Student: The target is an outer membrane protein beta-barrel domain-containing protein from Flavobacteriaceae.

Target sequence: MFKKFLFFAILLTSMVTFGQEVRFGAQAGYLNMQDKATYDGTSVSENYSGFFVGALADFTLSESFHLQPSLNYGSVDDTSFLIIPVMAQYHIQESGFYVQAGPQGTISLEDTAEGFNSFGLDLGVGAGYQINENFFVEAKYAFEITNRYSGDGSDDIKSRINTLSVGLGYKF

Starting minibinder: WIARHVYKNYRQIALKRFAEIADGASDDEAQEFYRMLDELEQAFENGSPDMSDIFLDIMDYLDEVKAAQ

In silico complex, binder last:
Amino acid sequence: MFKKFLFFAILLTSMVTFGQEVRFGAQAGYLNMQDKATYDGTSVSENYSGFFVGALADFTLSESFHLQPSLNYGSVDDTSFLIIPVMAQYHIQESGFYVQAGPQGTISLEDTAEGFNSFGLDLGVGAGYQINENFFVEAKYAFEITNRYSGDGSDDIKSRINTLSVGLGYKF
Amino acid sequence: WIARHVYKNYRQIALKRFAEIADGASDDEAQEFYRMLDELEQAFENGSPDMSDIFLDIMDYLDEVKAAQ
Repeated sequence: MFKKFLFFAILLTSMVTFGQEVRFGAQAGYLNMQDKATYDGTSVSENYSGFFVGALADFTLSESFHLQPSLNYGSVDDTSFLIIPVMAQYHIQESGFYVQAGPQGTISLEDTAEGFNSFGLDLGVGAGYQINENFFVEAKYAFEITNRYSGDGSDDIKSRINTLSVGLGYKF
Repeated sequence: WIARHVYKNYRQIALKRFAEIADGASDDEAQEFYRMLDELEQAFENGSPDMSDIFLDIMDYLDEVKAAQ
């Protein structure tokens, strides 16, 4: 984990060094997490609401394509998460609108219960609007592709945490 | 928070599964089911590592009740 994070950080830093256009920013907004559990065809779910705050780096790769990693702290129902999306964005010509998709890591910052994974890998999709040169709004939905249950019985029961975020950001 | 969510998931799944067979279940079968749910709740409140095992026992019992119908 640490070596992969360090490699990713070095790669992003190198992109800035080699003249890649990058803008840093901050973002905050509404966060909803859905815990969906399924056993042998029976599904239940519950939603928890809260907020997120975080930082982003917006890498402009072409006239329309951006790559935007983010590091967000999220809190729902007094439970803290670290949320790390890496979104590929397609910005619709001069409209200010963009669509995005990419992987997301979601890490529970609380002690792990036995048989429950603190880390989840998600796939996210979303859309946003660049209000002006600095401010943007976006919404993102991410569904977990990993199972939060591990250990005994994991073949029979699945738990996935899906996220919905709606936020406002500022790019420097 | 995690243990509470695991417990809530187990409880809700068990309740949904029992509701599917409740019309054919005797009063004794329903009483045993609710006793097992109470056992699950006590395992959660006590922080017992047995909670997942109790859930699976509940699911096995409901399968037995359904098979007898």

Tutor: Every structure and effect here comes from comparing computed models of the complex, not from measurement.

Student: Binder E20 grazes target T42, and binder E45 has no stable contact. Do E to P at position 20 and E to L at position 45 weaken binding?

Tutor: No, predicted binding is stronger, and both are carried forward. Neither new residue holds a contact, but binder I2 gains target R148, and binder A3 and M51 gain target F116. The effect may be indirect, and neither mutation can be credited alone.

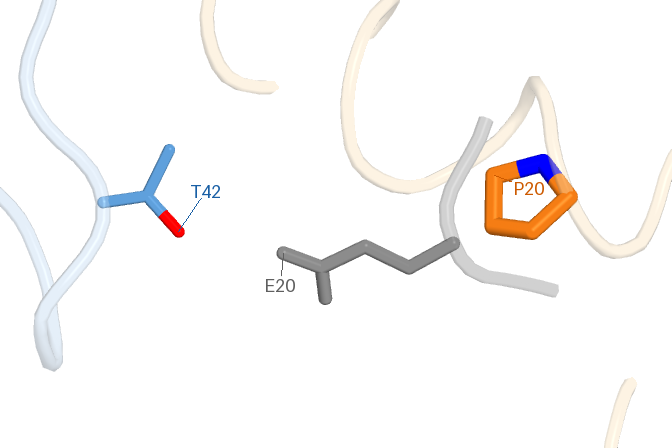
E to P at position 20 near target T42, with the old side chain gray, the new one orange and target residues blue. Here and below, any dashes link polar atoms that lie close in one sampled model; only those that persist from model to model count as bonds in the text.

Student: Binder R17 touches target Y39, salt-bridges to D40 and hydrogen-bonds to T42; binder S52 hydrogen-bonds to target Y149. How does a mutant with R to L at position 17 and S to K at position 52 compare with the running best?

Tutor: It is predicted to bind more weakly and is dropped. Its placement is too uncertain to read contacts from. Leucine cannot make arginine's polar bonds, though lysine may also contribute.

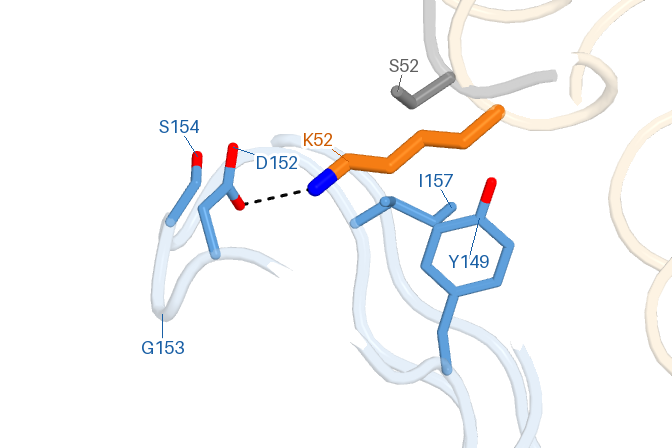
S to K at position 52, with target Y149, D152 and I157.

Student: Binder F55 rests against target Y39 and I157. Does F to Y at position 55 weaken or strengthen the grip?

Tutor: Neither, the modelled grip is essentially unchanged, so F55 stays. Tyrosine loses target I157 but keeps Y39, suggesting either ring serves.

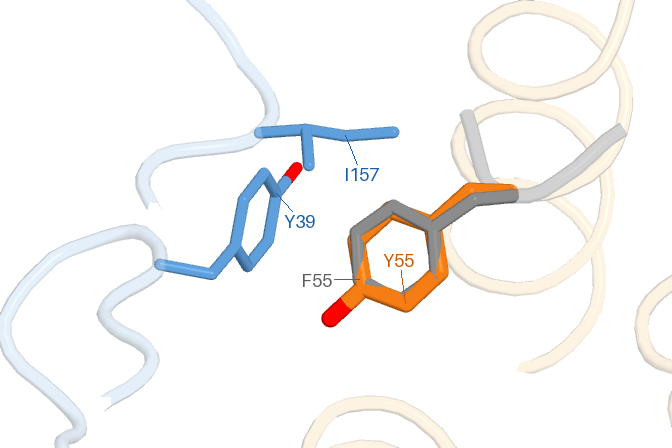
F to Y at position 55, with target Y39 and I157.

Student: Binder I13, in the first helix, nestles among target strand residues A37, T38, Y39, T42 and V44. Would you expect I to A at position 13 to help engagement?

Tutor: No, it is expected to hinder engagement, so I13 stays. No reliable bound arrangement emerges, but alanine is probably too small to cover that patch.

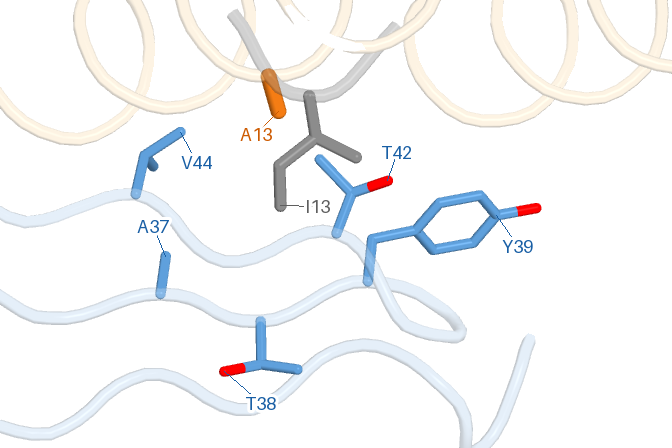
I to A at position 13, with target A37, Y39 and V44.

Student: Binder Q12 lies against target V44. Does Q to R at position 12 improve recognition?

Tutor: Yes, predicted recognition improves greatly, and this becomes the running best. Arginine keeps target V44, hydrogen-bonds to the S45 backbone and salt-bridges to E46. Its reach and charge may help in this setting, though contacts also shift elsewhere.

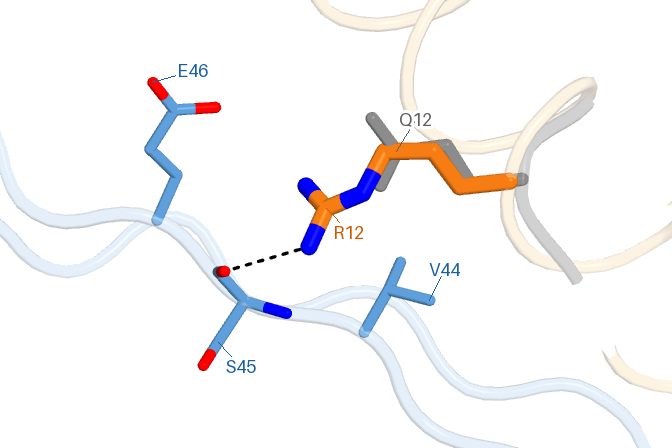
Q to R at position 12, with target V44, S45 and E46.

Student: Binder A22, in the first helix, has no lasting target contact. Does A to E at position 22 make a weaker binder?

Tutor: Yes, weaker in the prediction, so A22 stays. Glutamate makes no lasting contact either, leaving the result unexplained by contacts.

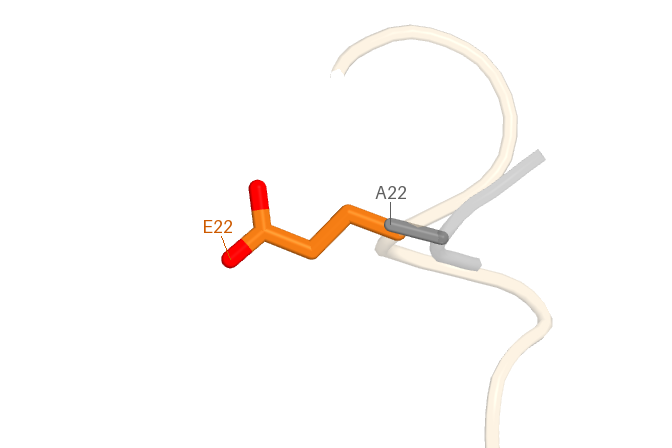
A to E at position 22, with no target residue close enough to draw.

Student: Binder I2, in the opening loop, leans on target T112. Describe how the mutant with I to N at position 2 binds compared with the running best.

Tutor: It is predicted to bind more tightly, and N2 is kept. Asparagine only brushes target T79, D111, T112 and A113. Binder W1 meanwhile trades target D77 for hydrogen bonds with D35 and the A113 backbone, so a polar neighbour may let it settle differently.

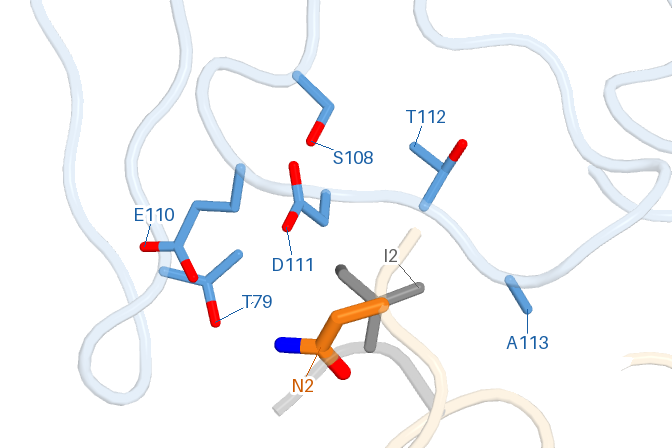
I to N at position 2, with target T79, D111, T112 and A113.

Student: Binder I13 covers the patch around target Y39, and binder L56, in the third helix, touches target I157. Do I to W at position 13 and L to F at position 56 loosen or tighten the grip?

Tutor: They loosen the predicted grip greatly, and both are dropped. Each ring keeps its predecessor's partners and adds contacts, but binder N9, Y10 and R17 each lose one. The bulk may displace the first helix, though either mutation could be responsible.

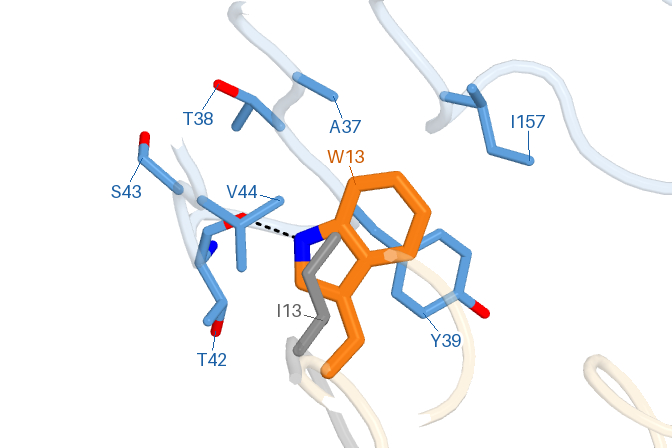
I to W at position 13, with target A37, Y39, T42 and V44.

Student: Binder A3 hardly reaches target A113. Should A to L at position 3 help engagement?

Tutor: No, modelled engagement seems unaffected, so A3 stays. Leucine settles against target A113 while binder W1 loses its backbone bond there, perhaps an even trade.

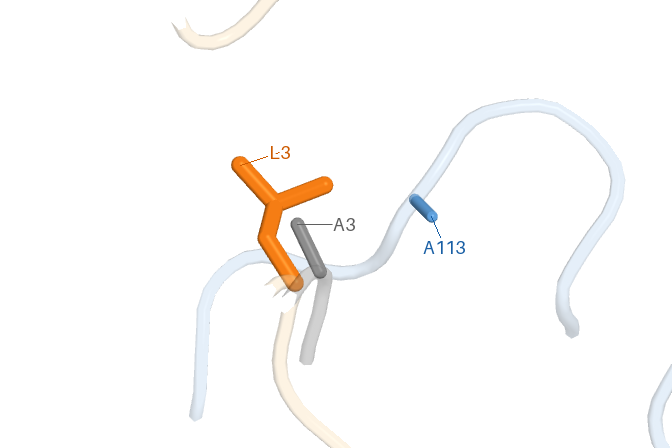
A to L at position 3, with target A113.

Student: Binder A3 skims target A113, and binder loop residue P49 meets target E114. Do A to Y at position 3 and P to Y at position 49 confer better recognition?

Tutor: No, computed recognition is about the same, and neither is kept. The tyrosines lie against those same target loop residues, where larger rings apparently offer little.

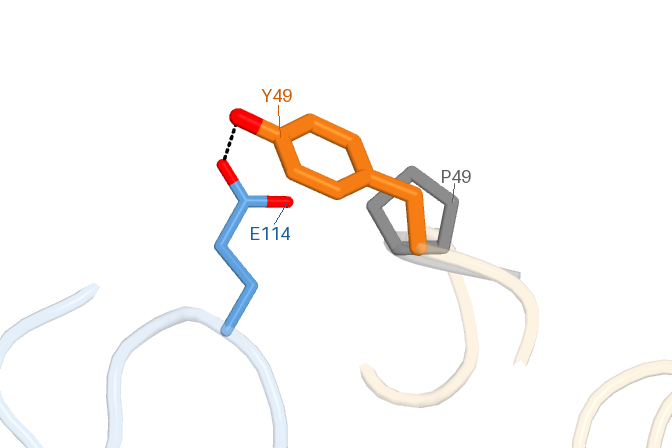
P to Y at position 49, with target E114.

Student: Binder H5 sits against target Y48 and hydrogen-bonds to D77. Does H to Y at position 5 weaken binding?

Tutor: No, predicted binding is essentially unchanged, and H5 stays. Tyrosine keeps both partners and adds hydrogen bonds to target T79 and the D77 backbone. These may merely replace bonds to water.

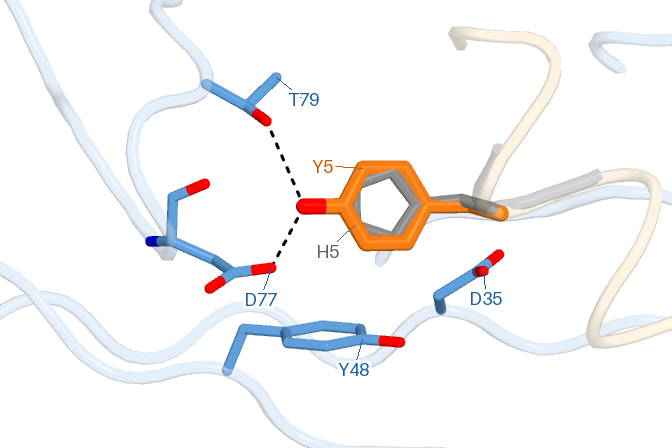
H to Y at position 5, with target Y48, D77 and T79.

Student: Binder R12 engages target V44, S45 and E46. How does the reversal, R to Q at position 12, compare with the running best?

Tutor: It is predicted to bind about as well, and R12 stays. Glutamine retains only target V44, so the salt bridge seems dispensable here despite arginine's earlier large gain. Position 2 has changed in between and may matter, but the contacts do not explain the difference.

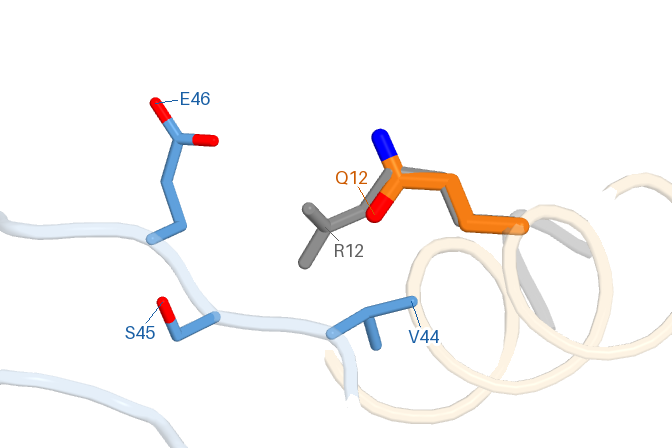
R to Q at position 12, with target V44, S45 and E46.

Student: Binder A3 has only its glancing contact with target A113. Does A to K at position 3 weaken or strengthen the grip?

Tutor: Neither, the computed grip is much the same, so A3 remains. Lysine reaches target T112 and A113, but binder W1 loses its backbone bond to the latter. That happens in all three mutants enlarging position 3 and may offset the added packing.

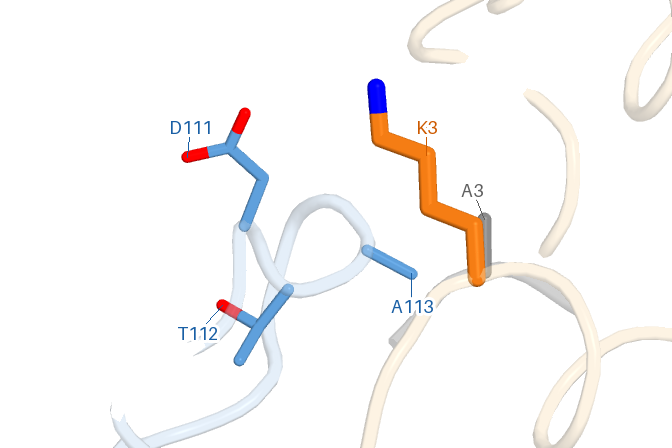
A to K at position 3, with target D111, T112 and A113.

Student: Binder W1 touches target Y48, F81 and I161 and hydrogen-bonds with D35 and A113; binder M59 touches target Y39. Would W to Y at position 1 and M to I at position 59 help engagement?

Tutor: No, they are expected to hinder it, and both are dropped. Tyrosine gains target F116 and S108 but loses Y48 and F81, while isoleucine keeps Y39. Losing tryptophan's broad aromatic packing is a plausible cause, though neither mutation is tested alone.

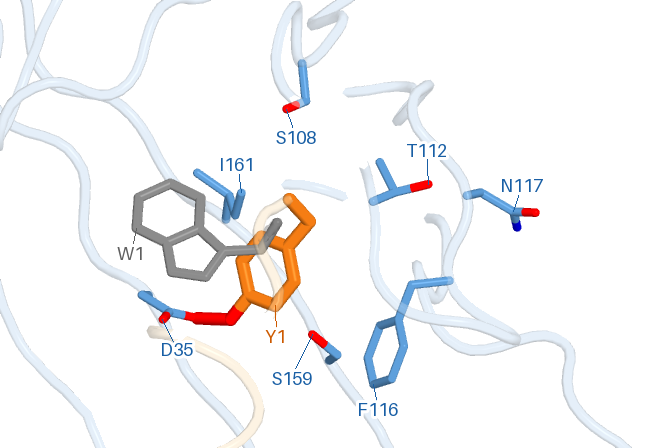
W to Y at position 1, with target D35, S108, F116 and I161.

Student: Binder N2 lightly contacts target T79, D111, T112 and A113. Does N to S at position 2 improve recognition?

Tutor: No, predicted recognition is essentially unaffected, and N2 stays. Serine just brushes target D111 and A113, suggesting either small polar residue suits this spot.

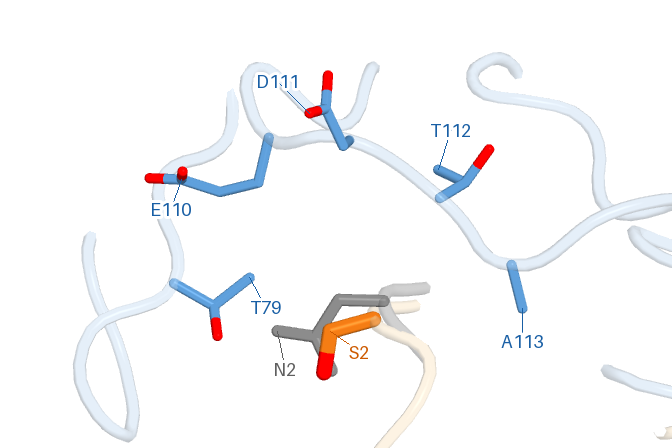
N to S at position 2, with target T79, D111, T112 and A113.

Student: Which design is best overall?

Tutor: The one combining I to N at position 2, Q to R at position 12, E to P at position 20 and E to L at position 45. It is predicted to bind far better than the start, with a confidently modelled interface.

Final sequence: WNARHVYKNYRRIALKRFAPIADGASDDEAQEFYRMLDELEQAFLNGSPDMSDIFLDIMDYLDEVKAAQ

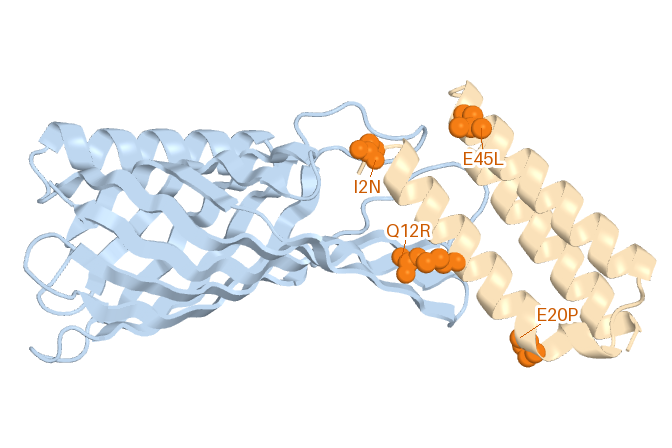
The final complex, with the target pale blue, the binder pale orange and side chains that differ from the start as orange spheres.

Student: What does this target want from a binder?

Tutor: The predictions favor a helix laid along the target's strands, with a medium-sized hydrophobic residue, binder I13, between target A37, Y39 and V44. Around it, binder R4, R12 and R17 pair with the target's acidic D77, E46 and D40 respectively, although glutamine also serves at position 12 in the final design.

They also favor a small polar residue at binder position 2, histidine or tyrosine at 5 against target Y48, and probably tryptophan at 1. From the third helix, binder F55, L56 and M59 cover target Y39 and I157, with tyrosine tolerated at 55. Binder P20 and L45 help as a pair without stable contacts.

Enlarging position 3 brings no predicted gain. The models disfavor alanine at 13 and glutamate at 22, along with three pairs whose members are not separated: L17 with K52, W13 with F56, and Y1 with I59.